# Mutations in a minibinder against a cyanobacterial carrier protein

The target was a carrier domain-containing protein from Cyanobacteriota.

Target sequence: MKIQNQTTESNTNASSITTEDIQAWLVSYLAELLEISPEKIDVKVNFDRYGLDSSAAISLLSDLSVYIGCDIDPDSLYHYPTIERLTRYLGELEEITL

Starting binder sequence: SDYIYFKRDGYRYLFELFEEDGKYYLRGYRFDPNGNVTKETVEITEEEAEIAEEIKNPPNDEMTEDEAFEKFKEIFGDKFFPNQ

Folding the sequences together gives this model.
């Protein structure tokens, strides 16, 4: 048996997406949307502090649901208003729903 | 969490250095312009982990973003960009 330390997966919706994967996605998405360096994004800061309006929030959740392969309640940013809280919630949801 | 970040040719790359069970890893994400994501996690040496930390947090701001990308590509390019 060969032990391979490198895993290459392209756009896998059903594989084990982790909380780390979700956080990286959100950081990259906001950095692109806001045109700032990812180091400027604090995972503990509310999305509305970054100027995310309702339309952008809906688009973010829609795009995120495609990435993780799972429907996301449109009100999720109201209940989990930071990257840290949303990521924790979605990571736990994926683990249970499997 | 702190990332090494590059934007090149419409692609966005994030890399996270982490340690698990006394071994060092670099987890890389590539986001293409169409929203597709690829992920690769590679084990790296302790020396390579120190280089990644310097790229993330260059001492005295002595490294530009272009220099950081070229150094990253020199050290880690075969692990993450095997066709280039």
């Amino acid at each position: 048996m060969k032990i391979q330390n490198q895993t290459t997966e392209s756009n896998t919706n059903a594989s084990s997406i982790t909380t780390e994967d979700i956080q990286a996605w959100l950081v990259s998405y906001l950095a692109e949307l806001l045109e700032i360096s990812p180091e400027k994004i604090d995972v503990k800061v509310n999305f509305d502090r970054y100027g995310l309006d309702s339309s952008a929030a809906i688009s973010l959740l829609s795009d995120l649901s495609v990435y993780i392969g799972c429907d996301i309640d449109p009100d999720s940013l109201y209940h989990y208003p930071t990257i840290e809280r949303l990521t924790r919630y979605l990571g736990e949801l994926e683990e249970i729903t499997l | 969490s702190d990332y090494i970040y590059f934007k090149r040719d419409g692609y966005r790359y994030l890399f996270e250095l982490f340690e698990e069970d006394g071994k060092y890893y670099l987890r890389g994400y590539r986001f293409d312009p169409n929203g597709n994501v690829t992920k690769e996690t590679v084990e790296i040496t302790e020396e390579e982990a120190e280089i990644a930390e310097e790229i993330k947090n260059p001492p005295n701001d002595e490294m530009t973003e272009d220099e950081a990308f070229e150094k990253f590509k020199e050290i880690f390019g075969d692990k993450f960009f095997p066709n280039q």

All structures and binding changes reported here were predicted by computation, and none was measured in the lab.

## Trial 1: Y29W/T38A

Binder Y29, on strand 3, lay against target D21 and A24 and hydrogen-bonded to D21, while T38 on strand 4 grazed target E9. Y29W/T38A scored above the starting design and became the reference, the design on which further mutations were made. W29 kept a hydrogen bond to D21 and extended its packing to target E20, whereas A38 remained peripheral. The broader ring may have covered this helix more fully, though neither mutation was tested alone.

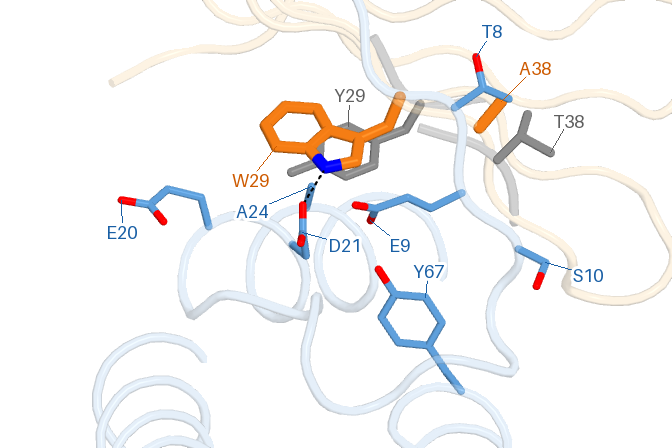
Y29W/T38A near target E20, D21, A24 and E9, with old side chains in gray, new ones in orange and target residues in blue. Throughout, dashed lines are the polar contacts of just the one model drawn; the text goes by what most predictions agree on, which may be fewer bonds.

## Trial 2: V37M/F80M

Binder V37, on strand 4, rested on target Y67, and the loop residue F80 had no lasting contact. The pair scored above the reference and was carried forward. M37 still met Y67, M80 stayed off the interface, and the binder shifted, separating its R12 from target E32. Flexible methionine might have fitted the tyrosine ring better, but the contacts did not account for the gain.

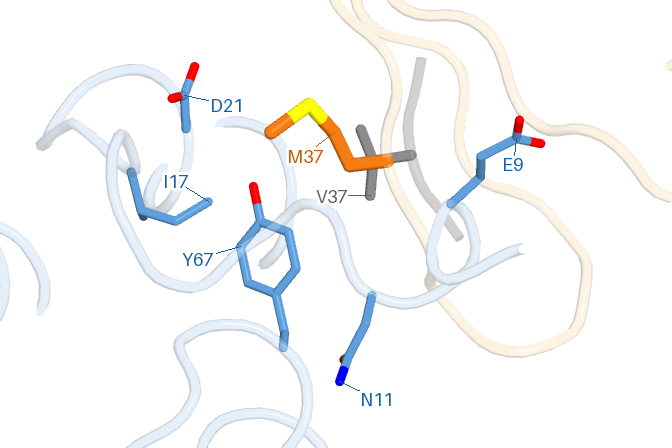
V37M with target I17, D21 and Y67.

## Trial 3: D2R/K7L

Binder D2 sat in a loop without a stable target contact, and K7 on strand 1 only brushed target E32. This variant scored below the reference. L7 packed against E32 and R2 found no partner. The binder moved, bringing its Y5 onto target S28 and A31 but pulling its S1 from target V27 and P38. Leucine may have been a poorer neighbor for the acidic E32 than a positive lysine.

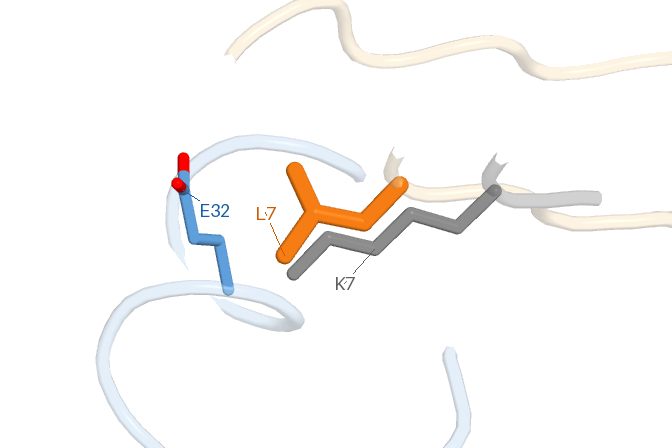
K7L beside target E32.

## Trial 4: S1N/K7E

The binder's terminal S1 touched target V27 and hydrogen-bonded to the backbone of target P38 and I41, while K7 lay at the edge of target E32. S1N/K7E scored far below the reference, with no reliable binding pose. Repulsion between E7 and E32 was a plausible cause, as was disturbance of the terminal hydrogen bonds.

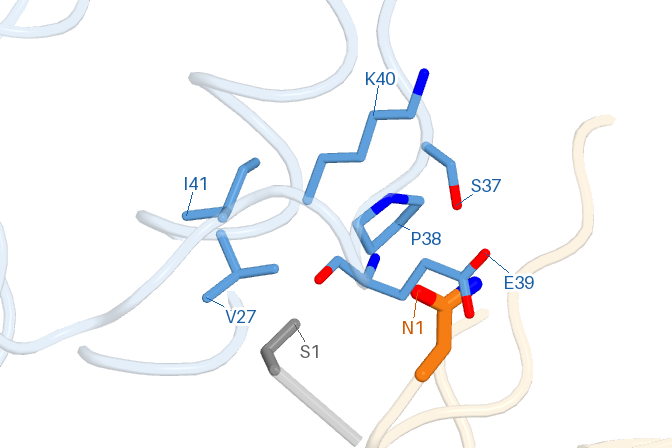
S1N laid onto the reference pose, near target V27, P38 and I41.

## Trial 5: W29Y/M37T

Binder W29 covered target E20, D21 and A24 and hydrogen-bonded to D21, and M37 contacted target Y67. The variant scored about level with the reference, which was retained. In a shifted pose, binder Y29 hydrogen-bonded to D21 and the backbone of E20 and D21, T37 still reached Y67, and R12 returned to target E32. Either ring therefore seemed workable at position 29 in this background.

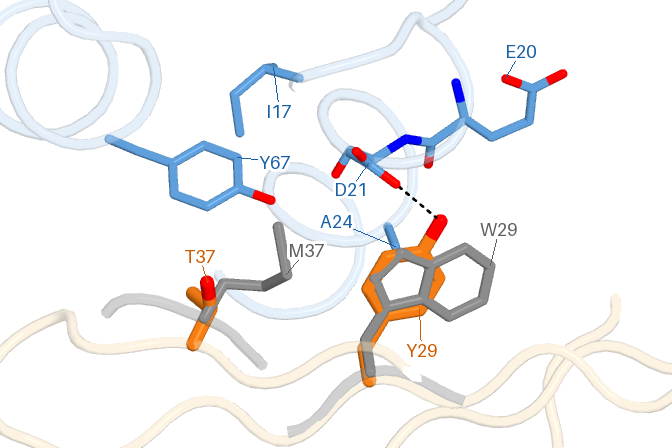
W29Y/M37T with target E20, D21, A24 and Y67.

## Trial 6: Y5N/M37N

Binder Y5, on strand 1, leaned on target P38, and M37 on target Y67. With asparagine at both positions, the design scored far below the reference and could not be placed confidently on the target. Short polar amides were probably poor partners for the proline and tyrosine rings, although either mutation could have dominated.

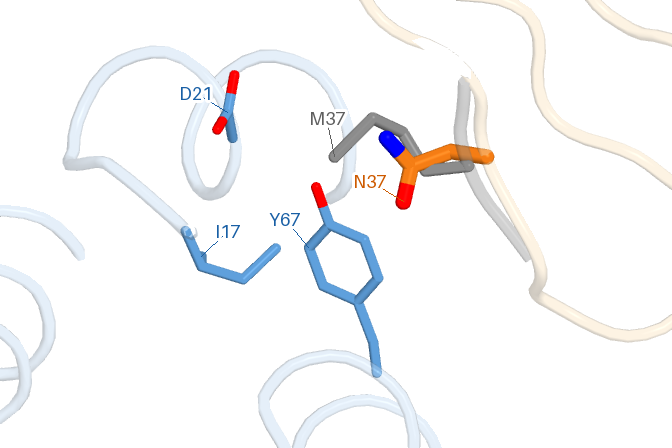
M37N laid onto the reference pose, with target I17, D21 and Y67.

## Trial 7: Y5W/N36D

These mutations replaced binder Y5, which contacted target P38, and N36 on strand 4, which had no persistent partner. The result scored far below the reference, and its binding pose was uncertain. Tryptophan may have been too bulky beside P38, or the added negative charge may have been unfavorable near an acidic target.

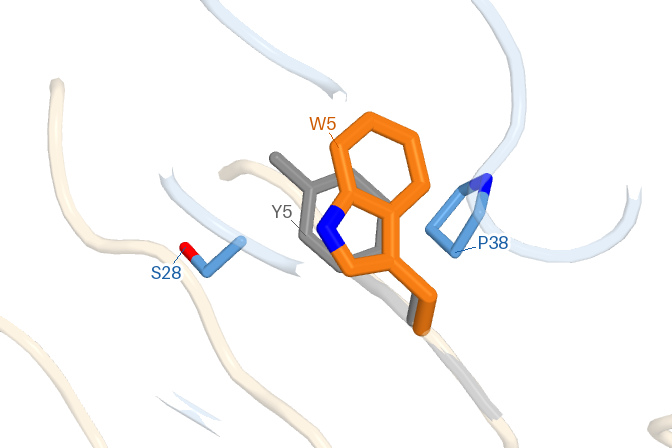
Y5W laid onto the reference pose, between target S28 and P38.

## Trial 8: N36T/K39S

On binder strand 4, N36 made no steady contact, while K39 packed against target D21 and formed a salt bridge with it. N36T/K39S scored far below the reference and yielded no dependable pose. Serine is too short and lacks the charge to replace that bridge, a likely explanation, though an effect of N36T was not excluded.

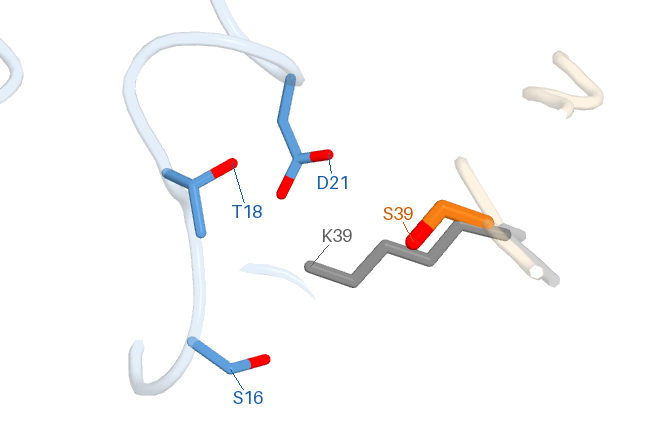
K39S laid onto the reference pose, near target S16, T18 and D21.

## Trial 9: Y3F/R12T

Binder Y3, on strand 1, hydrogen-bonded to target Q23 and rested on V27. R12, on strand 2, hydrogen-bonded to the side chain and backbone of target S28. Scoring far below the reference, the variant had no well-defined pose. Phenylalanine lacks the hydroxyl of tyrosine and threonine lacks the reach of arginine, so both polar attachments may have been lost.

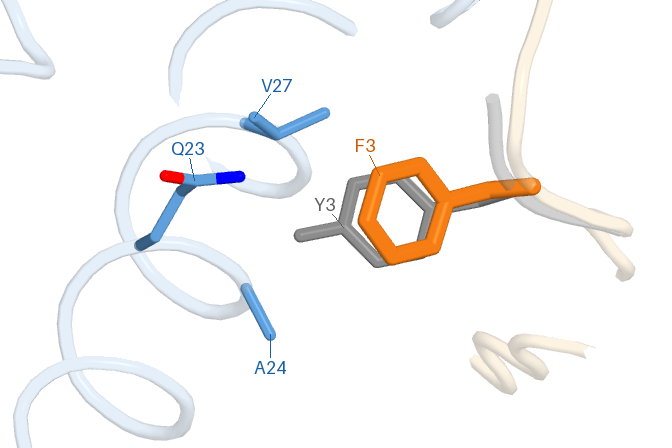
Y3F laid onto the reference pose, with target Q23, A24 and V27.

## Trial 10: D2R/Y5M

Binder D2 had no regular partner, and Y5 was packed against target P38. D2R/Y5M scored far above the reference and replaced it. M5 nestled among target S28, A31, E32 and P38, while R2 only skimmed target E39. The binder repositioned: S1 left target V27 and P38, Y3 gained packing on P38 and a backbone hydrogen bond to E39, and K7 settled on E32.

A slender, flexible side chain probably suited this site better than a ring. D2R had not been enough for a gain in trial 3, which pointed toward Y5M, but its positive charge may also have helped.

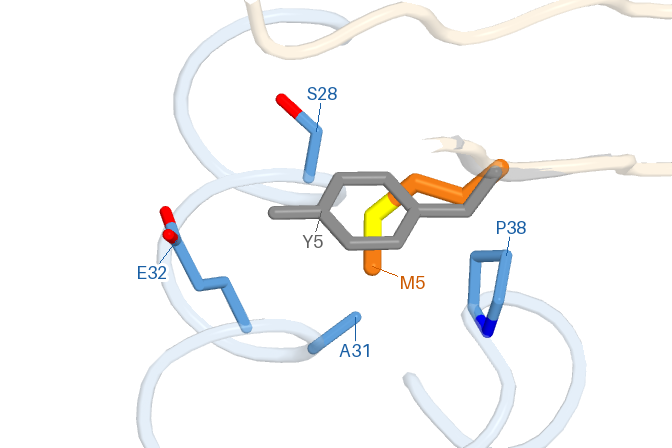
Y5M among target S28, A31, E32 and P38, with the old binder laid onto the new pose.

## Trial 11: S1Y/W29R

Binder S1 now made only glancing contact with target E39, and W29 lay on target D21 and A24, hydrogen-bonded to D21. The pair scored far below the reference. Y1 remained marginal, and R29 kept the packing and formed a salt bridge with D21. However, binder R27 and K56 lost their bridges to target E20 and E39, and R12 lost its hydrogen bond to the target W25 backbone. The new charge pair apparently could not make up for these losses or for the missing ring.

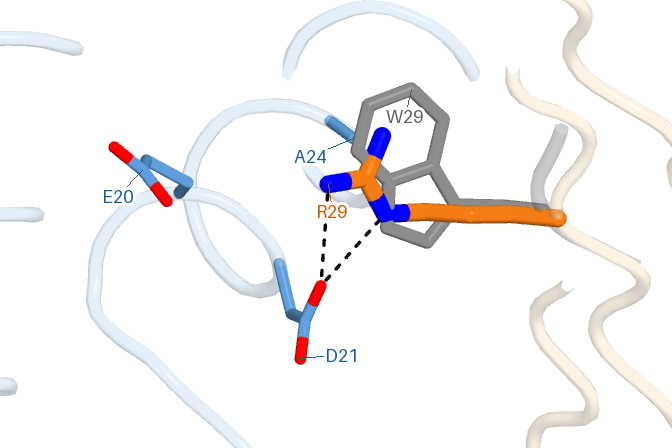
W29R with target E20, D21 and A24.

## Trial 12: L14M/W29D

Binder L14, on strand 2, sat against target A24, S28 and P38, and W29 against D21 and A24. No trustworthy pose emerged for this variant, which scored far below the reference. Aspartate removed the ring and put a negative charge near target E20 and D21, making repulsion a likely factor. The effect of the milder L14M could not be separated.

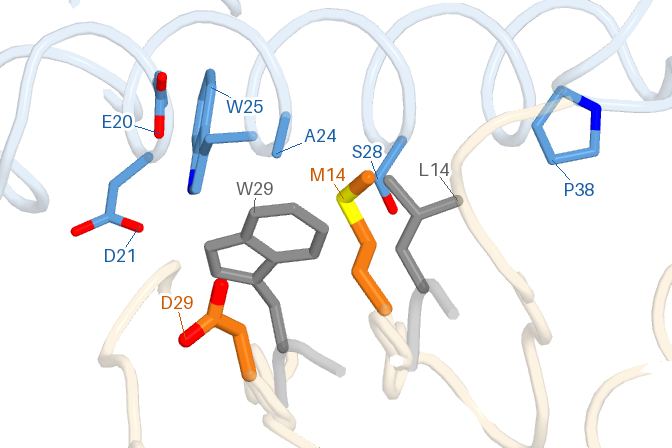
L14M/W29D with target E20, D21, A24, S28 and P38.

## Trial 13: S1R/K7N

Binder S1 was at the fringe of target E39, and K7 packed along target E32. S1R/K7N scored far below the reference, without a convincing pose. Asparagine may have been too short and neutral to partner E32. Alternatively, the terminus may not have accommodated a residue larger than serine.

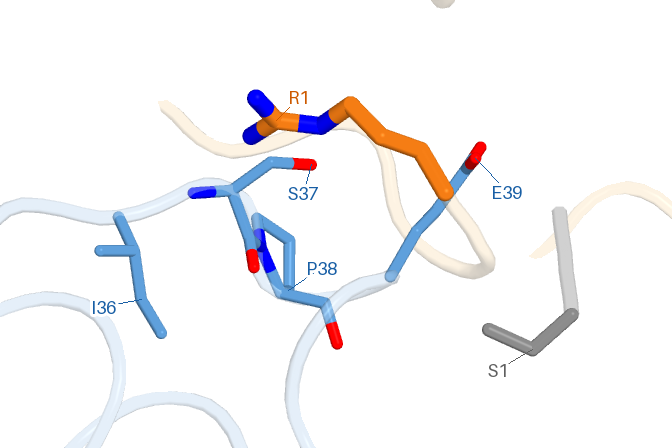
S1R laid onto the reference pose, near target S37, P38 and E39.

## Trial 14: I4Y/G35A

Binder I4, on strand 1, had no consistent target contact, and G35 on strand 4 lightly touched target V66 and Y67. The design scored far below the reference. A35 packed on both residues, Y4 grazed target P38, and binder R2 formed a salt bridge with target E39. Meanwhile binder W29 lost its packing on target D21, R12 its bond to the W25 backbone, and K56 its bridge to E39. The added bulk may have unseated the sheet, or alanine may have strained a backbone shape that glycine allowed.

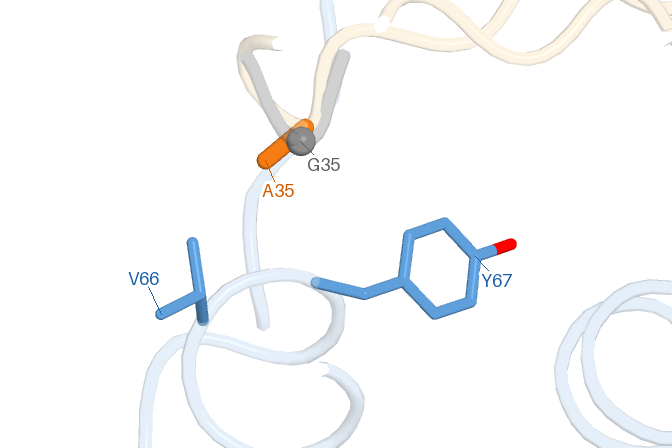
G35A beside target V66 and Y67, with the old binder laid onto the new pose.

## Trial 15: M5F/W29Y

Binder M5 occupied the site lined by target S28, A31, E32 and P38, while W29 contacted target D21 and A24. This combination scored far below the reference. Both new rings kept the same partners, so the contacts explained little, although binder E16 came close to the like-charged target E20. Since W29Y had been tolerated alongside M37T in trial 5, a poor fit of rigid F5 was the likelier cause.

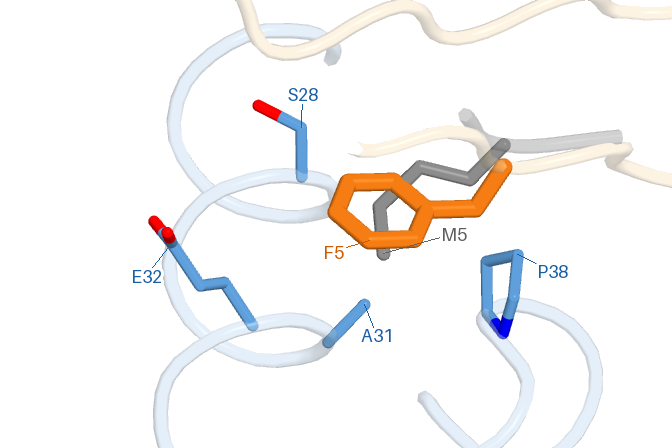
M5F among target S28, A31, E32 and P38.

## Trial 16: Y3W/R12K

Binder Y3 packed on target P38 and E39, with a backbone hydrogen bond to E39. R12 lay across target S28, Y29 and E32, hydrogen-bonded to S28 and the W25 backbone, and formed a salt bridge with E32. The variant scored far below the reference and lacked a credible pose. Lysine preserved the charge but probably could not reproduce the branched hydrogen bonding of arginine, and tryptophan may have crowded P38.

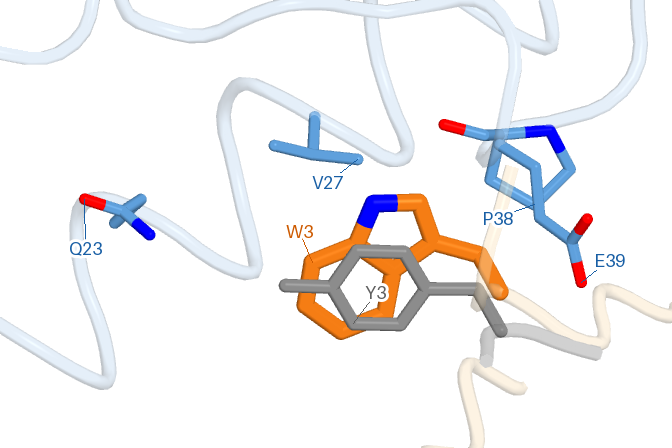
Y3W laid onto the reference pose, near target V27, P38 and E39.

## Final design and target preferences

The best design came from trial 10 and carried D2R/Y5M/Y29W/V37M/T38A/F80M. It scored far above the starting design, with a confidently predicted interface.

Final binder sequence: SRYIMFKRDGYRYLFELFEEDGKYYLRGWRFDPNGNMAKETVEITEEEAEIAEEIKNPPNDEMTEDEAFEKFKEIFGDKMFPNQ

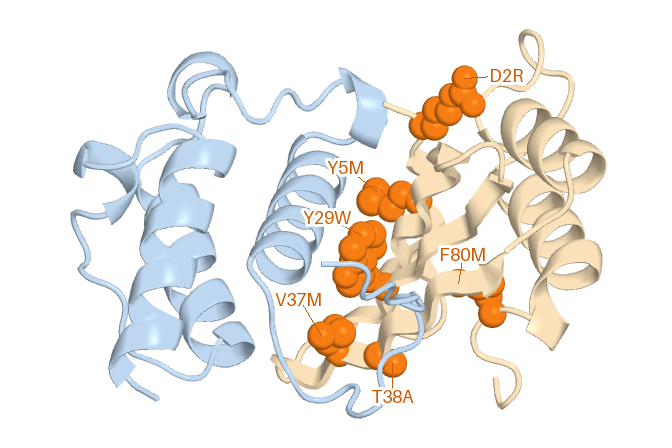
The final complex, with the target in pale blue, the binder in pale orange and side chains that differ from the start as orange spheres.

The predictions favored a binder sheet laid over the target helix that includes E20 through E32, with nonpolar side chains at its center. These were a flexible methionine at binder position 5 between target S28, A31 and P38, L14 on target A24, S28 and P38, and F31 on target A24, W25 and Y67. Binder Y3 covered target P38 and E39, and M37 met target Y67, where threonine also appeared acceptable. Position 29 favored a hydrogen-bonding ring over target D21 and A24, with tryptophan in the best design.

Long, positive side chains complemented the target's acidic residues: binder K7 and R12 at E32, R27 at E20, K39 at D21 and K56 at E39. Because mutations were always paired, and F31, R27 and K56 were never varied, these individual roles remained inferences.

The predictions argued against replacing binder K7, R12 or K39, adding negative charge near the target's acidic residues, placing a ring or a short amide at position 5, or putting a charge at position 29. Designs that enlarged S1, Y3, or I4 and G35 together also fared poorly, even when they gained new contacts.